User: A tryptophan stands out on one helix of my target, an acyl-CoA dehydrogenase from the Terrabacteria group. What would suit a nanobody to this surface?

Target: MPAPEQPSFERDVRPLFRELDVDSMSWLLDLTQRDQVAEHADSIVTQLEIGSMPCDGSWDEEQVALFRQWVAAGCPE

Starting nanobody: QVQLQESGGGLVQAGGSLRLSCAASGRIDSDSFMGWFRQAPGKEREFVATISLKTGKSYYTDSVKGRFTISRDNAKNTVYLQMNSLKPDDTAVYYCAAALLIPFNAGSESSWSYWGQGTQVTVSS

A model of the two together, with the target as the first chain:
Amino acid sequence: MPAPEQPSFERDVRPLFRELDVDSMSWLLDLTQRDQVAEHADSIVTQLEIGSMPCDGSWDEEQVALFRQWVAAGCPE
Amino acid sequence: QVQLQESGGGLVQAGGSLRLSCAASGRIDSDSFMGWFRQAPGKEREFVATISLKTGKSYYTDSVKGRFTISRDNAKNTVYLQMNSLKPDDTAVYYCAAALLIPFNAGSESSWSYWGQGTQVTVSS
């Protein structure tokens, strides 16, 4: 029986943000900090889905799905 | 749809103060962002300040840090720009802007979906 995937900010979400992404957002939030990402999670999801974040490339569908799963799980550490 | 109406512009002596207001109407919520741009004669419109309606965090262009303060009143769907120690170089039309999504490049006009009509601020020497 496959173990359910349990999304984690530190393991799964934080590595998705590149240093460039972190720098470009630093005026609003530190993308390396779970609480700050969670505070803006719905807006981030929408931006990822329409491809406007990050500005120089897009996450693939798997990465976006992982972020959505993390948000749906309550943004766990 | 969001409508934005600026007010509070005018003529002021250098060193003086003004407070701009921007009232938002329509469907805007706490996940939204509001901000101010300005356009001096013959120049491109430039970013001034922004605030997260959700968290109250704010960000300023360097030339106004320490002199301008952006604030919000979510009960009134209004943001304010308190402008102190005004200089002639602050003369511009000031525009309110809103984004329903995180403006990942706040300095880019394309990050902002709604715009007011602008209010003139003139700082005389």
């Amino acid at each position: 029986m496959p173990a359910p995937e349990q999304p984690s900010f530190e393991r799964d979400v934080r590595p998705l943000f590149r240093e460039l992404d972190v720098d470009s957002m630093s005026w609003l939030l530190d993308l390396t900090q779970r609480d700050q990402v969670a505070e803006h999670a719905d807006s981030i999801v929408t931006q990822l889905e329409i491809g406007s974040m990050p500005c120089d490339g897009s996450w693939d569908e798997e990465q976006v799905a992982l972020f959505r799963q993390w948000v749906a799980a309550g943004c766990p550490e | 749809q969001v409508q934005l109406q600026e007010s509070g512009g005018g003529l002021v002596q250098a060193g003086g103060s003004l407070r701009l207001s921007c009232a938002a109407s329509g469907r805007i919520d706490s996940d939204s962002f509001m901000g101010w741009f300005r356009q001096a004669p013959g120049k491109e419109r430039e970013f001034v300040a922004t605030i997260s309606l959700k968290t109250g965090k704010s960000y300023y262009t360097d030339s106004v840090k320490g002199r301008f303060t952006i604030s919000r009143d979510n009960a009134k769907n209004t943001v304010y720009l308190q402008m102190n120690s005004l200089k002639p170089d602050d003369t511009a039309v000031y525009y309110c802007a809103a984004a329903l999504l995180i403006p990942f490049n706040a300095g880019s006009e394309s990050s902002w979906s709604y715009w007011g009509q602008g209010t003139q601020v003139t700082v005389s020497s």

Advisor: Every structure and outcome here is predicted, and none is measured. Each design is compared with the template, the best so far, beginning with your nanobody, which has no reliable pose on the target. Numbering is sequential along each chain.

User: What does P to W at position 103, in the binder's CDR3, do?

Advisor: It ranks worse. A rigid proline gives way to a bulky aromatic, but neither version docks reliably, so contacts cannot say why.

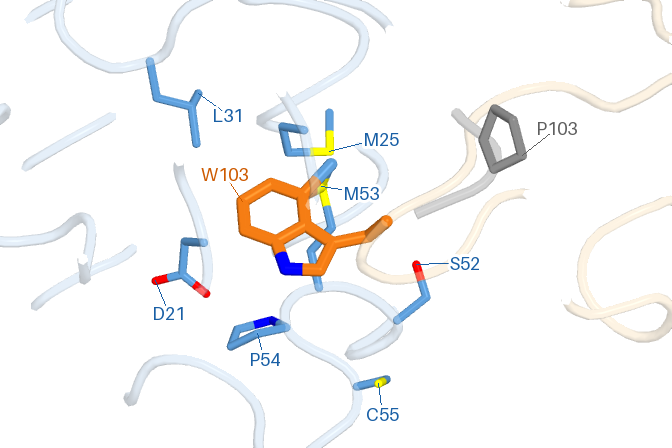
P to W at position 103 near target M25 and M53, with the old binder overlaid on the new pose (old side chain gray, new orange, target residues blue). Throughout, dashed lines are the polar contacts of just the one model drawn; the text goes by what most predictions agree on, which may be fewer bonds.

User: And K to R at position 54, in CDR2?

Advisor: That is predicted to be harmless. The positive charge stays, and the pose remains uncertain.

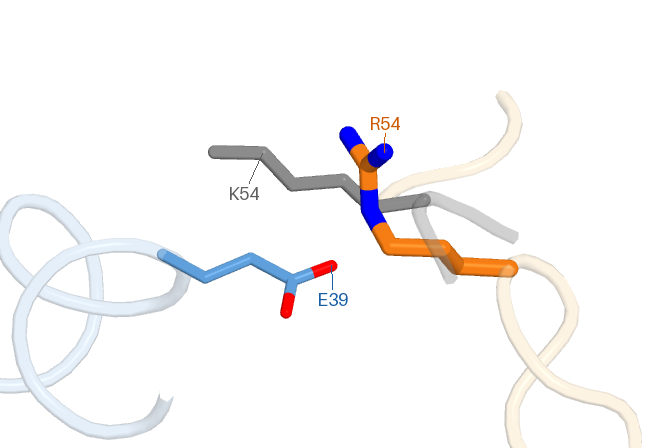
K to R at position 54, with target E39.

User: K to N at position 57, also in CDR2?

Advisor: It ranks about level. A shorter, neutral side chain does not settle the placement, and a tie leaves the template unchanged.

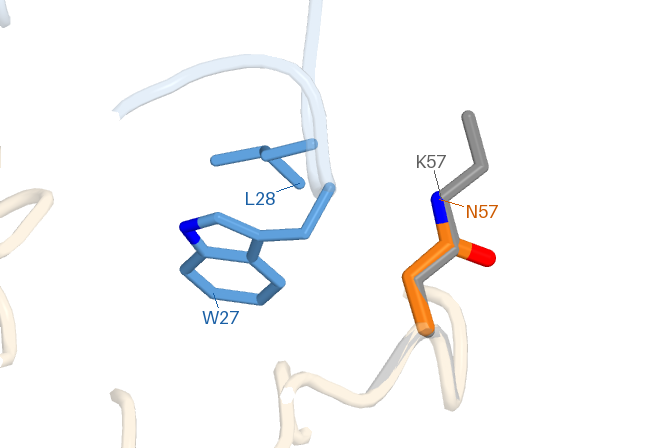
K to N at position 57 near target W27 and L28, with the old binder overlaid on the new pose.

User: K to R at position 54 with F to Y at position 104, in CDR3?

Advisor: The ranking hardly moves. Both substitutions are conservative, and no dependable interface emerges.

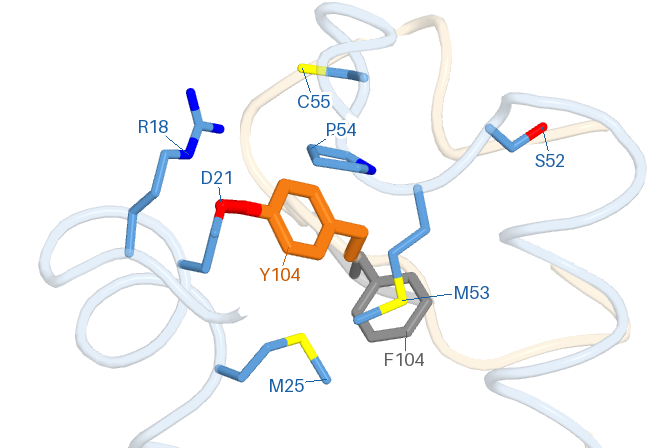
F to Y at position 104, with target M25 and M53.

User: K to M at position 57 with I to V at position 102, in CDR3?

Advisor: The pair is predicted to be harmful. It removes a charge and a methyl group, but there is no trustworthy pose to explain the drop.

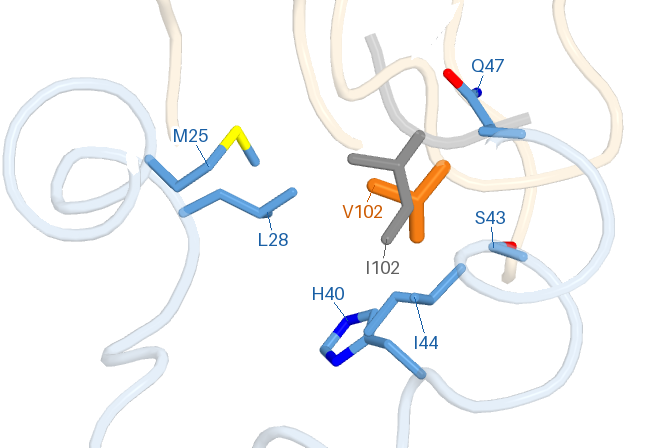
I to V at position 102, with target M25, L28 and H40.

User: Within CDR2, K to W at position 57 and Y to F at position 59?

Advisor: This design ranks lower. The loop becomes more hydrophobic without finding a definite place on the target.

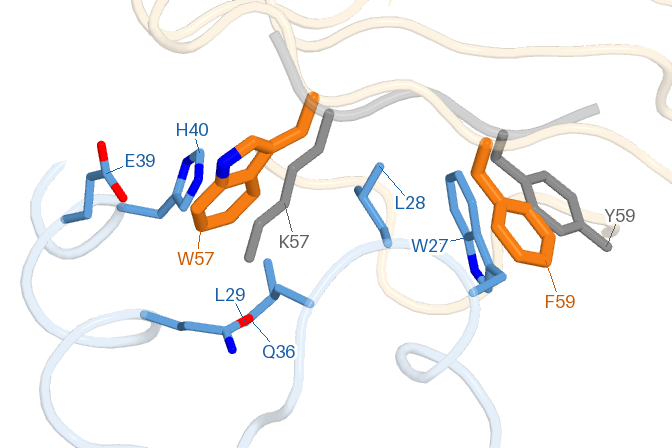
K to W at position 57 and Y to F at position 59, with target W27 and L28.

User: Y to I at position 59 with L to I at position 101, in CDR3?

Advisor: It also ranks worse. Both side chains become beta-branched, and the docking stays too uncertain to blame either.

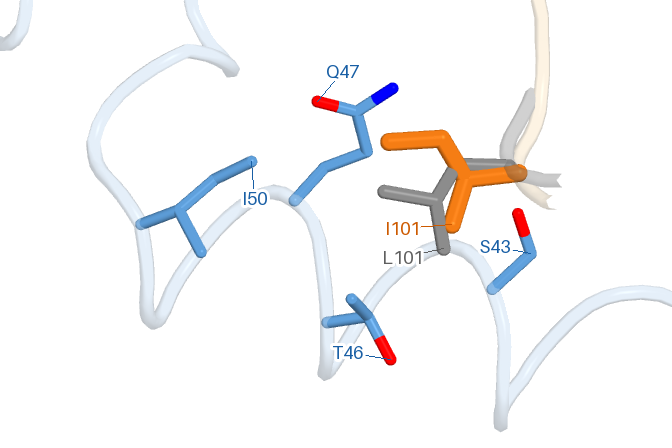
L to I at position 101, with target T46 and Q47.

User: Y to H at position 59, F to N at position 104 and A to S at position 106?

Advisor: Together they are predicted to be harmless. All three are more polar, and the pose is still unresolved.

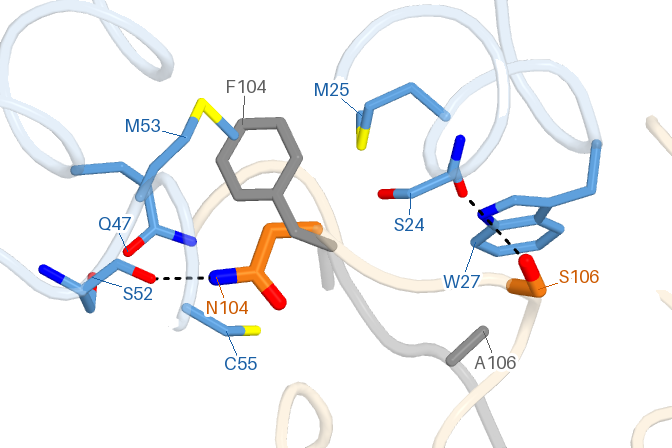
F to N at position 104 and A to S at position 106, with target W27 and M53.

User: T to D at position 55, in CDR2, with F to A at position 104?

Advisor: This ranks better and becomes the template. A credible pose appears: binder A104 lies against target M53 and makes a backbone hydrogen bond to target S24, while binder D55 only grazes target L28. The smaller alanine may let CDR3 settle, though neither substitution is tested alone.

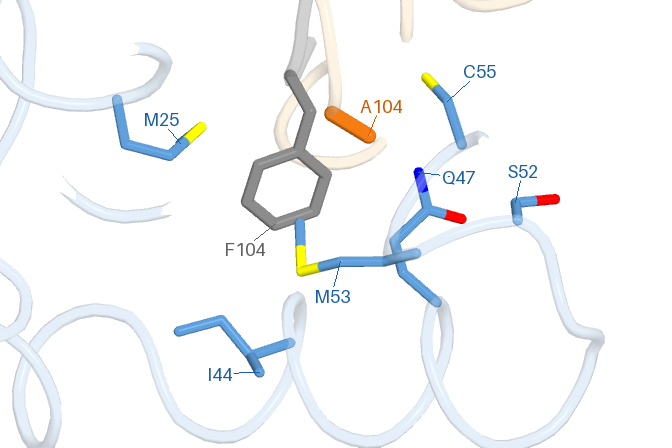
F to A at position 104, with target M25 and M53.

User: I to T at position 102?

Advisor: It ranks far worse. Binder I102 nestles among target M25, L28, H40 and S43, with backbone hydrogen bonds to target S43 and Q47. With threonine the pose becomes unreliable, probably because a small polar group fills this largely hydrophobic pocket poorly.

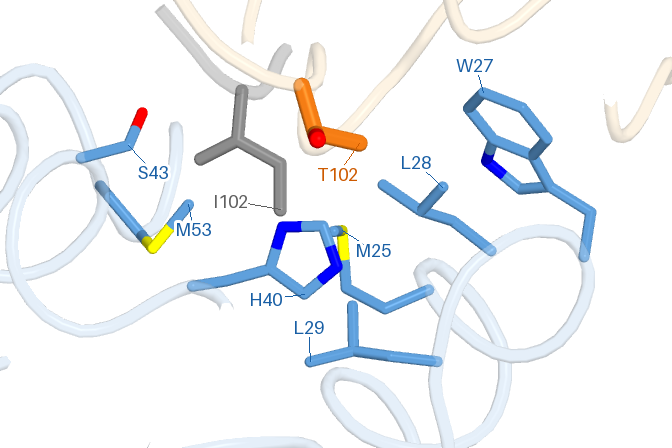
I to T at position 102, overlaid on the earlier design's pose, with target M25, L28 and H40.

User: D to N at position 55 with A to S at position 106?

Advisor: These are predicted to be harmful. In the template, the two residues merely brush target L28 and W27 respectively, yet the new design has no firm placement. Such light contacts do not explain the loss.

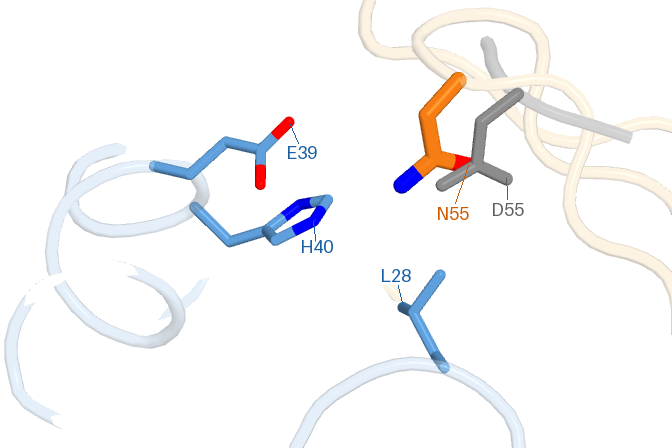
D to N at position 55, with target L28, E39 and H40.

User: F to N at position 33, in CDR1, with Y to R at position 59?

Advisor: That design ranks much lower. Binder F33 rests on target W27 and L28, and binder Y59 on the same tryptophan. The polar replacements leave no reliable pose, suggesting that this hydrophobic patch needs at least one of the rings.

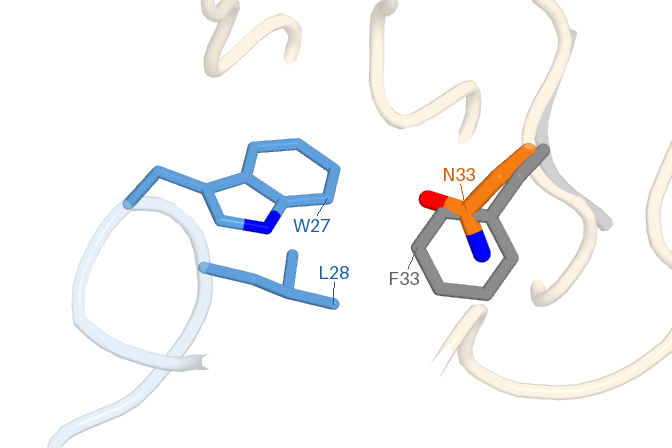
F to N at position 33, with target W27 and L28.

User: Y to F at position 59 alone?

Advisor: It is predicted to be harmless. Either ring lies against target W27, so the hydroxyl seems dispensable. A salt bridge from binder K54 to target E39 disappears at no evident cost.

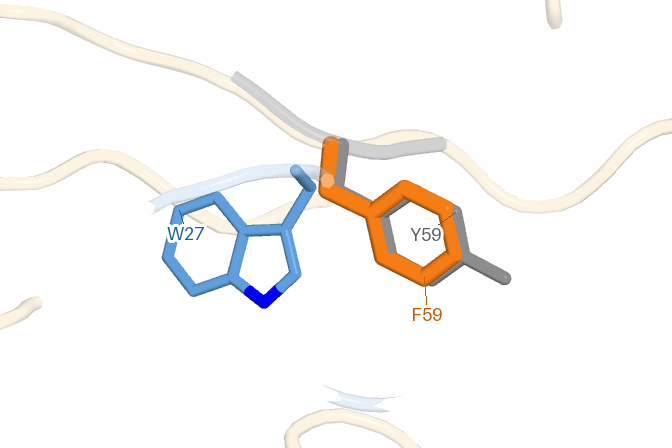
Y to F at position 59, with target W27.

User: S to Q at position 111, in CDR3?

Advisor: This ranks far higher and is carried forward. Serine scarcely reaches target C55. Glutamine packs against it and hydrogen bonds to target Q47 and the backbone of target S52, so the longer side chain apparently delivers its amide to partners that serine misses. Binder I102 also gains contact with target I44.

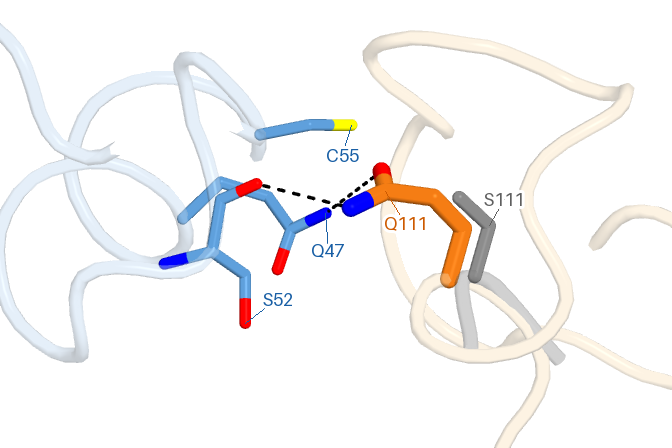
S to Q at position 111, with target Q47, S52 and C55.

User: T to A at position 50 and S to T at position 58, in CDR2, plus G to E at position 107, in CDR3?

Advisor: The trio is predicted to be helpful and enters the template. Their own contacts change little: binder residue 50 still leans on target W27, 58 skims it, and 107 has no consistent partner.

Elsewhere, binder P103, N105 and A106 gain packing on target L28, S24 and W27 respectively, while binder F33, K54 and L101 lose their contacts with target W27, E39 and S43. CDR3 may sit more snugly, but no single substitution can take the credit.

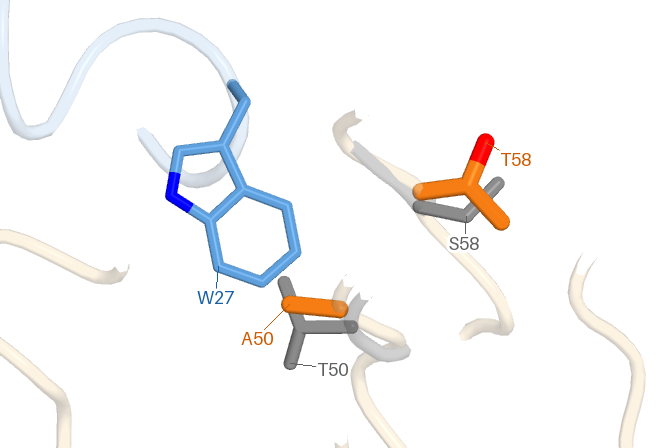
T to A at position 50 and S to T at position 58, with target W27.

User: I to Y at position 51, K to F at position 57 and Y to F at position 59?

Advisor: The ranking is about the same, so the template stays. Binder residue 57 trades a hydrogen bond to the backbone of target L28 for packing on target W27, perhaps an even exchange. The other two keep their contacts, and binder K54 regains its salt bridge.

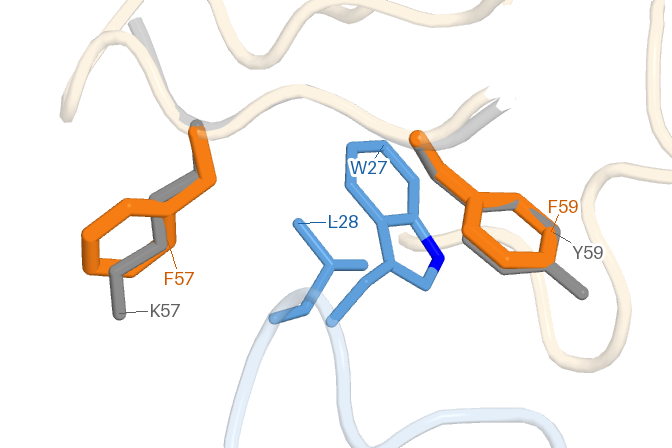
K to F at position 57 and Y to F at position 59, with target W27 and L28.

User: I to L at position 102?

Advisor: It ranks lower. Leucine keeps target M25 and S43 and reaches L29, but loses target L28, H40, I44 and the backbone hydrogen bond to S43. Binder Q111 also loses its bond to target Q47. Since the two side chains are isomers, shape appears to matter alongside hydrophobicity.

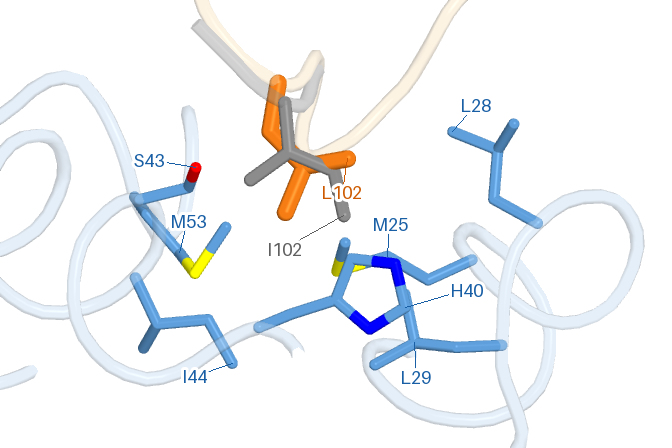
I to L at position 102, with target M25, L29 and S43.

User: S to R at position 52, in CDR2?

Advisor: That is predicted to be harmful. Serine lightly touches target W27 and L28, whereas arginine packs against L28 and hydrogen bonds to target H40. The added contacts do not explain the drop; accommodating a large charged group may cost more than they return.

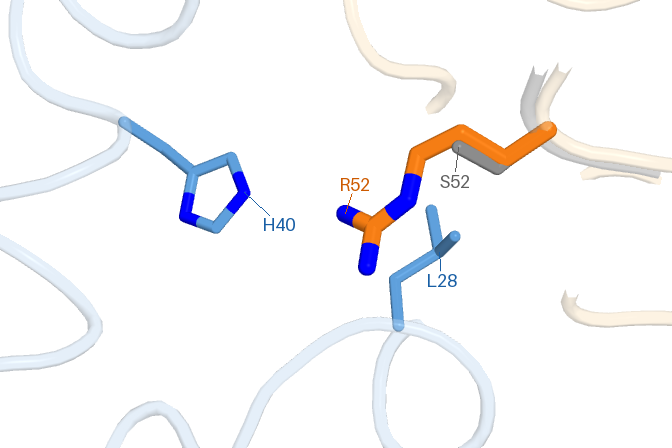
S to R at binder position 52, with target L28 and H40.

User: A to T at position 50, I to L at position 102 and A to F at position 104?

Advisor: This ranks much worse. Binder residue 50 stays on target W27, but binder L102 lacks isoleucine's packing on target S43 and I44. Binder F104 adds target M25, P54 and a backbone hydrogen bond to S24. Although binder F33 and K54 recover contacts, binder P103, N105 and A106 lose their packing. The bulky ring may shift CDR3 and compound leucine's cost, but its effect is not isolated.

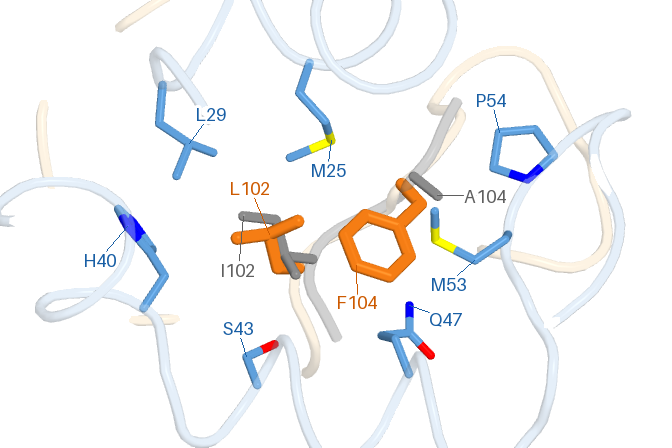
I to L at position 102 and A to F at position 104, with target M25, M53 and P54.

User: Which design is best overall, and what does this target want?

Advisor: The best is the current template: QVQLQESGGGLVQAGGSLRLSCAASGRIDSDSFMGWFRQAPGKEREFVAAISLKDGKTYYTDSVKGRFTISRDNAKNTVYLQMNSLKPDDTAVYYCAAALLIPANAESESQWSYWGQGTQVTVSS

It carries A50, D55, T58, A104, E107 and Q111, ranks far better than the start, and has a confidently predicted interface.

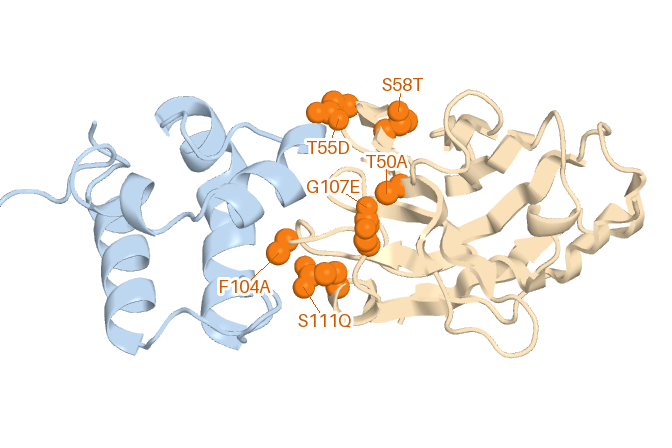
The final complex, with the target pale blue, the binder pale orange and side chains that differ from the start as orange spheres.

The predictions favor isoleucine at binder position 102, fitted among target M25, L28, H40, S43 and I44, and glutamine at 111, reaching target Q47 and S52. Nearby, binder L101 covers target T46 and Q47. A small binder residue at 104, against target M53, also looks preferable, though that evidence comes from combined substitutions.

Target W27 and L28 appear to want hydrophobic cover, supplied by binder F33, A50, P103, A106 and either tyrosine or phenylalanine at 59. Binder K57 adds a hydrogen bond to the backbone there, while the salt bridge to target E39 seems optional.

In the binder, the predictions argue against threonine or leucine at 102, arginine at 52, and polar replacements of the rings at 33 and 59 together.